# Binding a charged helix with a nanobody: a review of the DUF465 design

The target is a DUF465 domain-containing protein from a Deltaproteobacteria bacterium, and the binder is a nanobody. The chemical problem is a helical surface crowded with charge. Glutamates, arginines and lysines sit close together, with a few leucines between them. A binder has to pair its charges with the right partners, keep like charges apart, and still find enough nonpolar surface to bury.

All structures and binding effects described here were computed, and none has been confirmed by experiment.

Target sequence: MIQNSEETNIKSQIEQLEEEHRLLDEKIRLLQTSKYLTQEQQDEIKRLKLEKLQKKQRLYKLKGLLGDKE

Starting nanobody: QVQLQESGGGLVQPGGSLRLSCAASGSTSSIDAMGWYRQAPGKQREQVATISRSGTTIYADSVKGRFTISRDNAKNTVYLQMNSLKPEDTAVYYCNAIIRGPSGSLRQSWGQGTQVTVSS

Folding the sequences together gives this model.
Amino acid sequence: MIQNSEETNIKSQIEQLEEEHRLLDEKIRLLQTSKYLTQEQQDEIKRLKLEKLQKKQRLYKLKGLLGDKE
Amino acid sequence: QVQLQESGGGLVQPGGSLRLSCAASGSTSSIDAMGWYRQAPGKQREQVATISRSGTTIYADSVKGRFTISRDNAKNTVYLQMNSLKPEDTAVYYCNAIIRGPSGSLRQSWGQGTQVTVSS
């Protein structure tokens, strides 16, 4: 029962991070549709890509917890 | 074609609260996410908060714990509850919608902006 509660919390965090990652991807794609990017827009893309990578790294760790637990 | 109309801006003292509203009209079924950006004089526009169709939220670090984005039952209006306001929150606040087309293409729509001024 307590193990199921912890597993449910991890799955919920995974779902949230996946959706956050998807939203960041959409924001990046919207910026990249411009033919000419200002320096500010280029910097924003770099920042969003870093945040997206950080969420992917956390997803990897959380998914590993589910696979390592039985 | 999505139109966005902000309301609720104004003048407030530090520590005060405001609630912004953004009503969407037109082809609202294609909206994938809605949110708020802000731009202070001399600064670049920055993200404040976004809420997806599924209800997932993203906040800028500077507003976490003070601002809350929410969506009404009809999913055509989003709100930004701004508590514990500080002078650095002074900006024009713009509503934004991310619109997904049938082929997966993305577009944005922007409101006209509403002024929020936090001044002692």
């Amino acid at each position: 029962m307590i193990q199921n509660s912890e597993e449910t919390n991890i799955k919920s965090q995974i779902e949230q991070l996946e959706e956050e990652h998807r939203l960041l991807d959409e924001k990046i794609r919207l910026l990249q549709t411009s033919k000419y990017l200002t320096q500010e827009q280029q910097d924003e893309i770099k920042r969003l890509k870093l945040e997206k990578l950080q969420k992917k790294q956390r997803l990897y760790k959380l998914k590993g917890l589910l696979g390592d637990k039985e | 074609q999505v139109q966005l109309q902000e309301s609720g801006g104004g003048l407030v003292q530090p520590g005060g609260s405001l609630r912004l509203s953004c009503a969407a009209s037109g082809s609202t079924s294609s909206i994938d996410a809605m949110g708020w950006y802000r731009q202070a004089p001399g600064k670049q526009r920055e993200q404040v908060a976004t809420i997806s169709r599924s209800g997932t939220t993203i906040y800028a670090d500077s507003v976490k714990g003070r601002f809350t984005i929410s969506r009404d039952n009809a999913k055509n209006t989003v709100y930004l509850q701004m508590n514990s306001l500080k002078p650095e929150d002074t900006a024009v606040y713009y509503c934004n919608a991310i619109i997904r087309g049938p082929s997966g293409s993305l577009r944005q729509s922007w409101g006209q902006g509403t002024q929020v001024t936090v001044s002692s």

Residues are numbered sequentially along each chain. In the starting model, binder Asp32 in CDR1 formed a salt bridge with target Arg22, and binder Arg100 in CDR3 formed one with target Glu26. Each also sat near a like charge: Asp32 near Glu26, and Arg100 near Arg22 and Arg29. CDR2 lay along Glu19, Glu20 and Leu23, using Ser52, Ser54, Thr56 and Ile58. From CDR3, Ile98, Leu106 and Gln108 covered target Leu30, while Tyr37, Gln47 and Thr50 hydrogen-bonded to target Lys27. Each step below is compared with the parent sequence, meaning the best design up to that point.

## Step 1: Ile98Trp

This swap replaced a CDR3 isoleucine with tryptophan. The variant was predicted to bind far more weakly, so the parent sequence stayed as it was. Ile98 had rested against target Leu30; with tryptophan, the model gave no dependable placement of the binder. The likely reason is size, since an indole is much bulkier than the side chain it replaced.

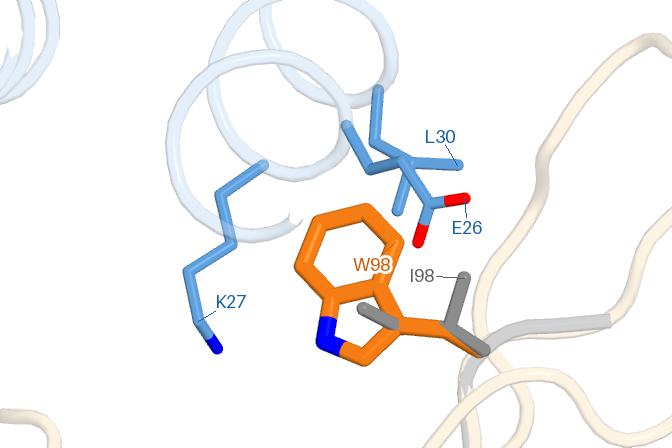
Close-up of Ile98Trp laid onto the earlier design's pose, with the old side chain gray, the new one orange, and target Glu26, Lys27 and Leu30 blue. These views use one predicted model apiece and draw its polar contacts as dashes; a bond that most other predictions lack is treated as absent in the text.

## Step 2: Ala33Gln, Ser52Trp and Arg100Trp

Three swaps were made together, one in each CDR. The combination was predicted to bind far more weakly and was not kept. Ala33 had only brushed target Leu23. Ser52 had hydrogen-bonded to Glu19 and touched Leu23, and Arg100 had supplied the salt bridge to Glu26. None of these contacts could be placed reliably afterwards. Tryptophan cannot replace the positive charge of arginine, which may have contributed, but the three effects cannot be separated.

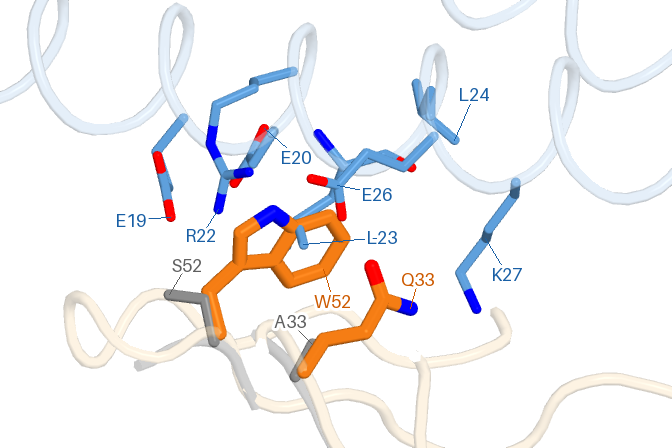
Close-up of Ser52Trp and Ala33Gln laid onto the earlier design's pose, with target Glu19, Glu20, Arg22, Leu23, Leu24, Glu26 and Lys27.

## Step 3: Ile58Val

Here a CDR2 isoleucine became valine, a loss of one carbon. Even so, the prediction was for far weaker binding, and isoleucine was retained. Ile58 had packed against target Glu20 and Leu23, and the variant had no reliable pose in which to look for those contacts. Valine is smaller and would cover less nonpolar surface, but that alone hardly explains so large a predicted loss.

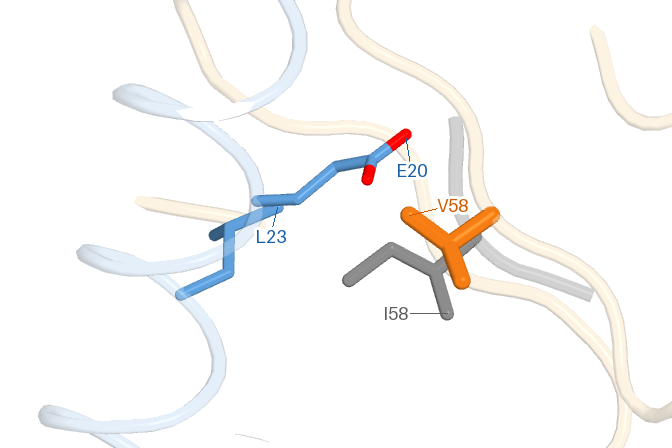
Close-up of Ile58Val laid onto the earlier design's pose, with target Glu20 and Leu23.

## Step 4: Leu106Phe

This swap put an aromatic ring in place of a CDR3 leucine. It was predicted to bind far more weakly, and the parent sequence did not change. Leu106 had packed against target Glu26, Arg29 and Leu30, a patch mixing both charges with one nonpolar side chain. The model could not settle on a pose with phenylalanine. Both residues are nonpolar, so the bulk and shape of the ring are the likelier problem.

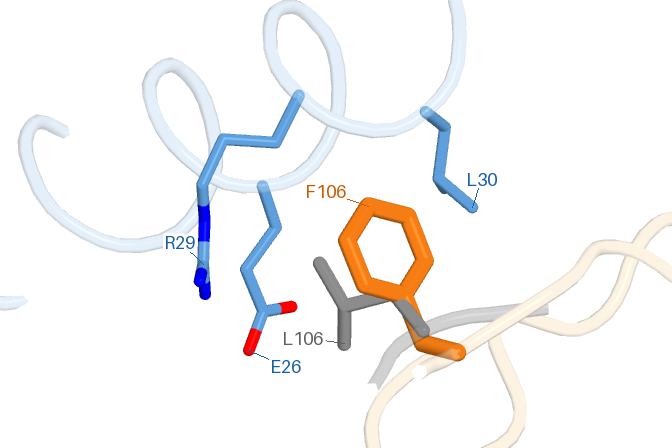
Close-up of Leu106Phe laid onto the earlier design's pose, with target Glu26, Arg29 and Leu30.

## Step 5: Thr56Val, Arg100Lys and Gln108Ile

This step combined one CDR2 swap with two in CDR3. Together they were predicted to bind far more weakly, and all three were dropped. Thr56 had packed on target Glu19 and Glu20, Arg100 had paired with Glu26, and Gln108 had lain against Leu30. Lysine keeps the positive charge of arginine, so loss of charge is not an explanation there. With no trustworthy pose and three simultaneous changes, the contacts do not show which swap did the damage.

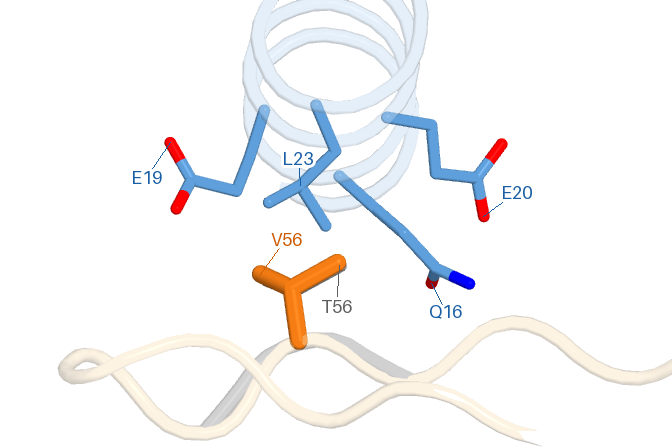
Close-up of Thr56Val laid onto the earlier design's pose, with target Gln16, Glu19, Glu20 and Leu23.

## Step 6: Leu106Asn

Position 106 was changed again, this time to a polar asparagine. Binding was predicted to be far weaker, and leucine remained. The contacts at stake were the same: target Glu26, Arg29 and Leu30. Asparagine is shorter and polar, so it probably made a poor substitute for leucine against Leu30. Once more, no pose emerged that could be trusted.

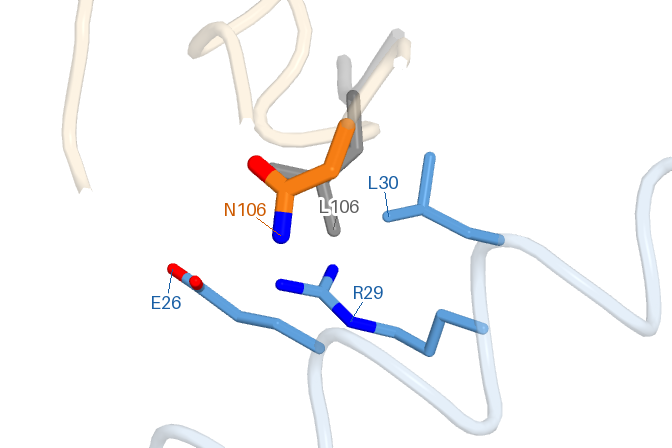
Close-up of Leu106Asn laid onto the earlier design's pose, with target Glu26, Arg29 and Leu30.

## Step 7: Thr50Tyr, Ser52His and Leu106Trp

Two CDR2 swaps and one in CDR3 were tested together. The set was predicted to bind far more weakly than the parent sequence, which was kept. Thr50 had hydrogen-bonded to and packed on target Lys27, Ser52 had hydrogen-bonded to Glu19, and Leu106 had covered Glu26, Arg29 and Leu30. All three replacements are larger than the originals, so crowding is a reasonable suspicion, though no single swap can be blamed.

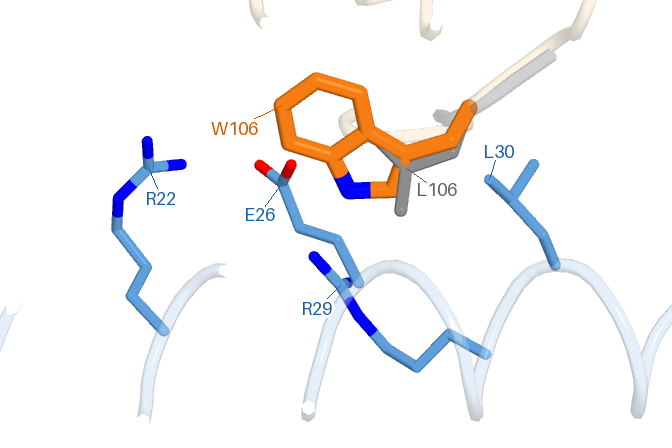
Close-up of Leu106Trp laid onto the earlier design's pose, with target Arg22, Glu26, Arg29 and Leu30.

## Step 8: Ser54Lys

A small polar serine in CDR2 became a long, positively charged lysine. This variant was predicted to bind more tightly, and it became the new parent sequence. Ser54 had hydrogen-bonded to target Glu19; Lys54 lost that bond but packed against the same glutamate. Opposite charges attract, which probably helped, although the model showed packing here and not a defined salt bridge.

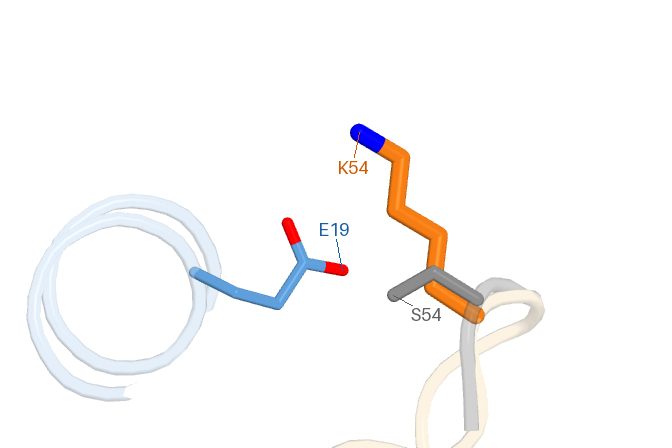
Close-up of Ser54Lys, with target Glu19.

## Step 9: Gln108Leu

With Lys54 in place, a polar CDR3 glutamine was replaced by leucine of similar length. The prediction was far weaker binding, so Gln108 stayed. It had rested on target Leu30, where a nonpolar side chain might have looked natural, yet the variant had no dependable pose. Loss of the polar group may matter at this position, but the contact with Leu30 does not itself explain the result.

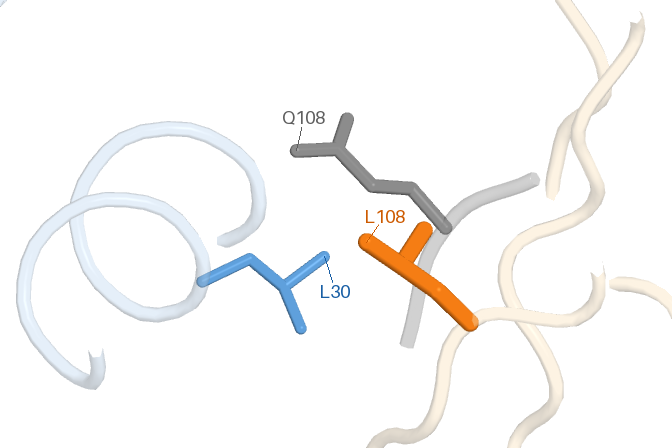
Close-up of Gln108Leu, with target Leu30.

## Step 10: Thr57Ser

This CDR2 swap removed one methyl group. The variant was predicted to bind more tightly and was carried forward. Thr57 had only grazed target Gln16 and Glu20, and Ser57 only grazed Glu20. The clearer changes were in its neighbors: Ile58 now also packed on target Lys27, while Gln47 packed on Lys27 but lost its hydrogen bond to it. The smaller side chain may have eased the fit, but these mixed changes do not fully account for the gain.

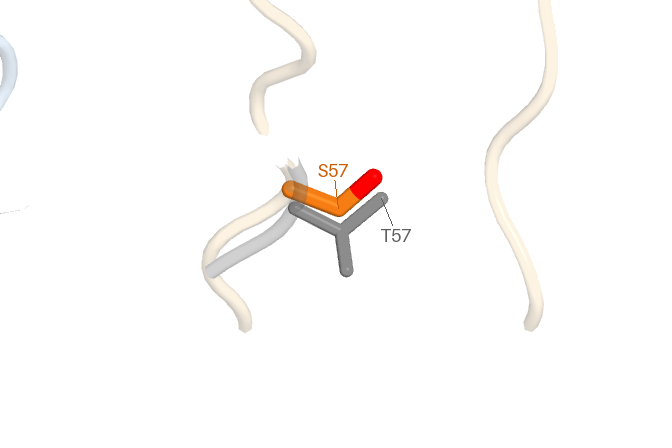
Close-up of Thr57Ser, where no target residue is close enough to be drawn.

## Step 11: Ile98Val

Position 98 came up again, now with a slightly smaller branched side chain. Valine was predicted to bind about as tightly as isoleucine, so the parent sequence was left alone. Both packed on target Leu30. That fits a site where a compact nonpolar side chain is enough and the extra carbon of isoleucine adds little.

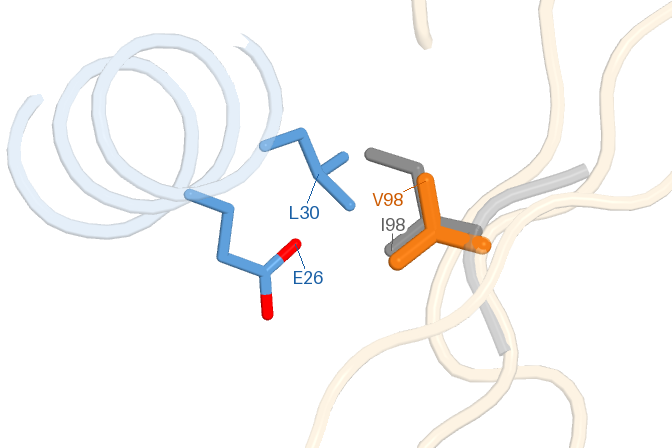
Close-up of Ile98Val, with target Glu26 and Leu30.

## Step 12: Asp32Gly

This swap removed the whole side chain of the CDR1 aspartate. The result was predicted to bind far more weakly, and Asp32 was kept. The aspartate had formed a salt bridge with target Arg22 despite lying near the like charge of Glu26; Gly32 made no lasting contact with the target. Losing the negative charge that paired with Arg22 is the most likely cause.

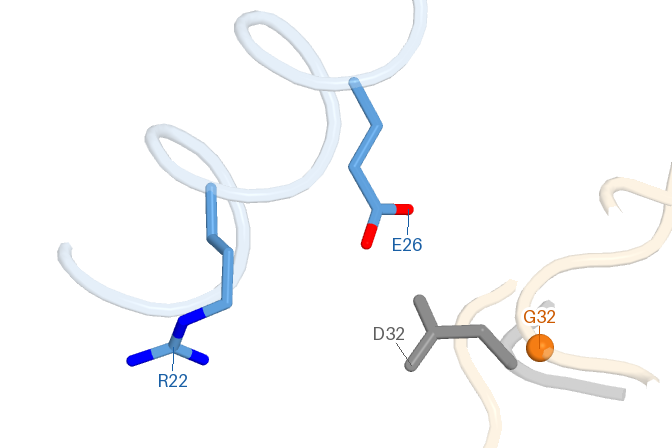
Close-up of Asp32Gly, with target Arg22 and Glu26.

## Step 13: Ser57Ala

The recently introduced Ser57 was changed to alanine, removing its hydroxyl. Predicted binding was essentially unchanged, and serine remained in the parent sequence. Either residue only grazed target Glu20. The hydroxyl therefore seems to contribute little to the predicted interface.

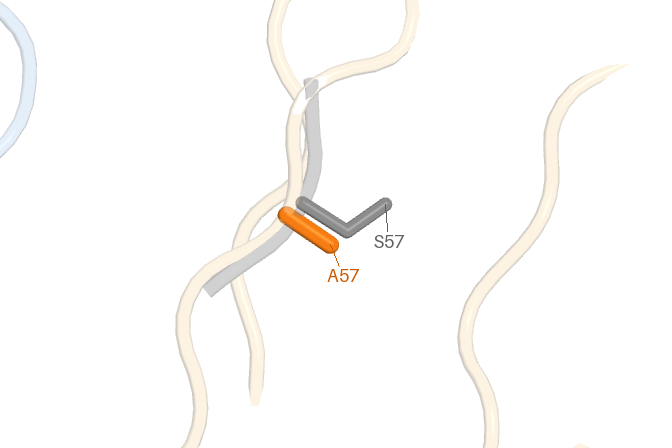
Close-up of Ser57Ala, where no target residue is close enough to be drawn.

## Step 14: Thr56Ile, Tyr59Gln and Gln108Asn

Two swaps in CDR2 and one in CDR3 were made at once. The trio was predicted to bind more tightly, and all three entered the parent sequence. Thr56 had packed on target Glu19; Ile56 reached both Gln16 and Glu19. Residue 59 had no lasting target contact before or after, and Asn108 kept the packing on Leu30. Gln47 also regained its hydrogen bond to Lys27. The larger nonpolar surface of Ile56 may have helped, but the gain belongs to the set.

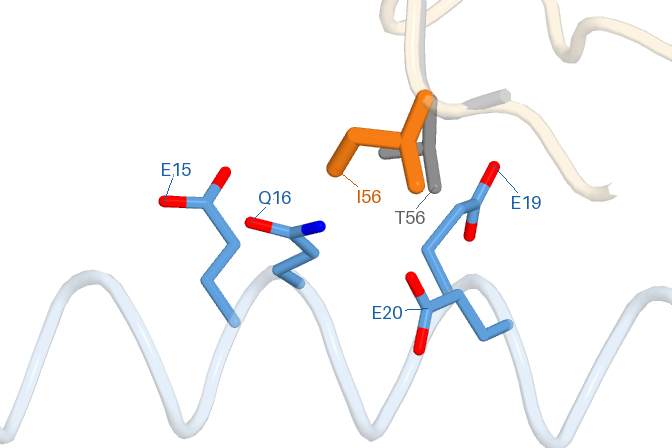
Close-up of Thr56Ile, with target Glu15, Gln16, Glu19 and Glu20.

## Step 15: Lys54Met, Ile56Tyr and Ile98Lys

This step altered two CDR2 positions and one in CDR3. Together the swaps were predicted to bind far more weakly, and none was retained. Lys54 had packed on target Glu19, Ile56 on Gln16 and Glu19, and Ile98 on Leu30. The set removed a positive charge beside Glu19 and placed one near Leu30, both plausible faults. The model offered no reliable pose, and the separate contributions remain unknown.

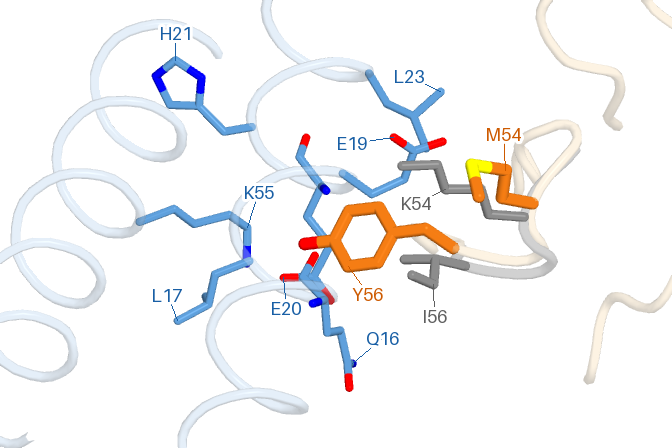
Close-up of Ile56Tyr and Lys54Met laid onto the earlier design's pose, with target Gln16, Leu17, Glu19, Glu20, His21, Leu23 and Lys55.

## Step 16: Leu106Lys

At position 106, leucine was exchanged for lysine. The variant was predicted to bind far more weakly, so leucine stayed. The binder also settled in a different pose, where Lys106 merely grazed target Thr33 instead of covering Glu26, Arg29 and Leu30. A charged side chain is a poor match for Leu30, which probably contributed to the loss of the original arrangement.

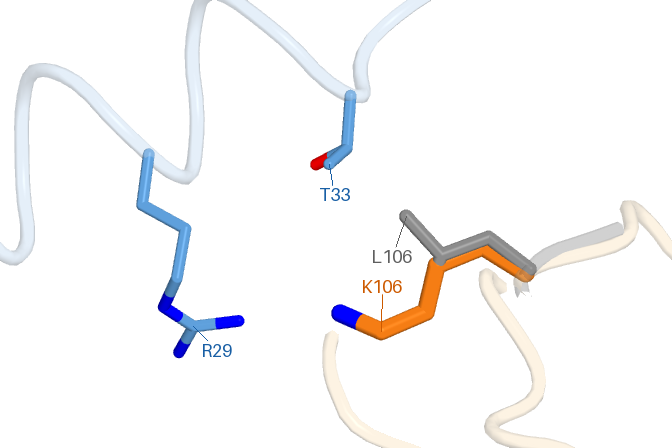
Close-up of Leu106Lys, with the old binder laid onto the new pose and target Arg29 and Thr33 drawn.

## Step 17: Asp32Asn

This swap kept nearly the same size at position 32 but removed the charge. It was predicted to bind far more weakly, and aspartate was kept. Asn32 gained a hydrogen bond to target Glu26 and packed on it, but the salt bridge to Arg22 was gone. Binder Arg100 also lost its salt bridge with Glu26. The new hydrogen bond apparently could not make up for the lost charge pairing.

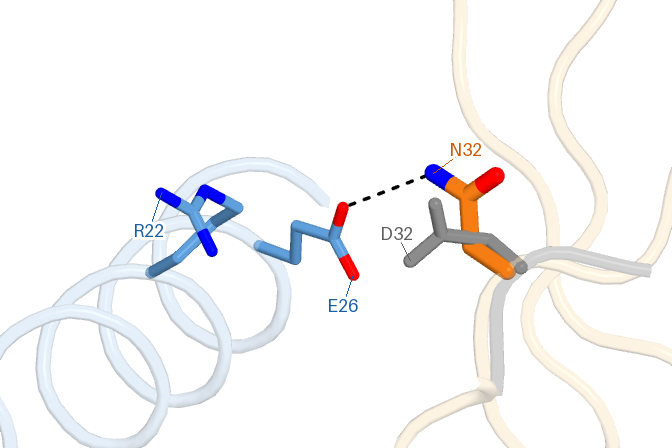
Close-up of Asp32Asn, with target Arg22 and Glu26.

## Step 18: Ile56Arg

Finally, the CDR2 isoleucine at position 56 became arginine. The prediction was far weaker binding, and Ile56 remained. It had packed on target Gln16 and Glu19, whereas the arginine variant had no trustworthy pose. Positive charge near Glu19 might have seemed favorable, so charge alone does not explain the outcome; the larger, charged side chain may simply not fit where isoleucine did.

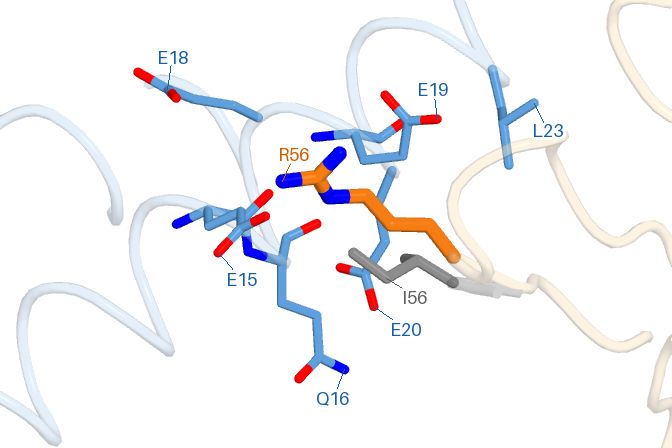
Close-up of Ile56Arg laid onto the earlier design's pose, with target Glu15, Gln16, Glu18, Glu19, Glu20 and Leu23.

## The best design

The best design was the parent sequence left after step 14. It differed from the start by Ser54Lys, Thr56Ile, Thr57Ser, Tyr59Gln and Gln108Asn, and was predicted to bind far more tightly than the starting nanobody.

Final nanobody: QVQLQESGGGLVQPGGSLRLSCAASGSTSSIDAMGWYRQAPGKQREQVATISRKGISIQADSVKGRFTISRDNAKNTVYLQMNSLKPEDTAVYYCNAIIRGPSGSLRNSWGQGTQVTVSS

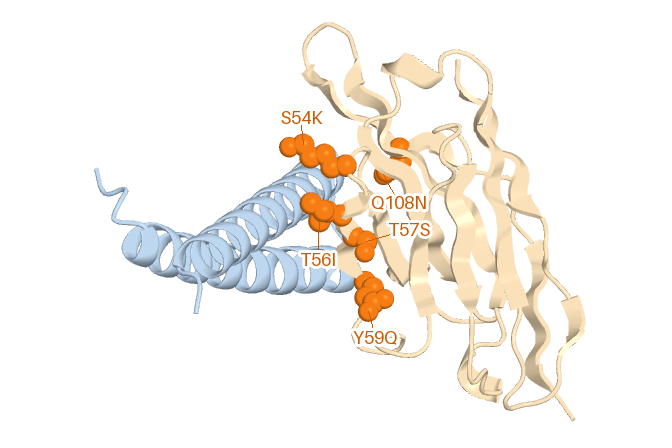
The whole final complex, with the target pale blue, the binder pale orange, and the side chains that differ from the start shown as orange spheres.

## What this target wants from a binder

The predictions favor keeping a negative charge at binder position 32 to pair with target Arg22. Both glycine and asparagine failed there, so neither empty space nor an uncharged look-alike was enough. Arg100 supplies the matching salt bridge to target Glu26. Its replacements were tested only in combinations, so its importance is likely but not isolated.

Against target Leu30, the predictions favor compact nonpolar side chains. At position 98, isoleucine and valine served equally well, while tryptophan did not. Position 106 was stricter: phenylalanine, asparagine and lysine each failed alone, which makes leucine the one to keep. Position 108 is different. Leucine failed there, while asparagine was accepted as part of a favorable set, so a polar side chain looks safer.

In CDR2, lysine at 54 suits target Glu19, and isoleucine at 58 should stay, since even valine was predicted to be costly. Isoleucine at 56 was favorable within its set, and arginine there was not. Position 57 favors a small side chain, with serine and alanine about equal. Thr50 and Ser52 contact Lys27 and Glu19 in the final model, but were changed only alongside other residues, so their tolerance remains open.

The main things to avoid are bulky aromatics at 98 and 106, loss of charge at 32, and the assumption that any positive side chain near a glutamate will help.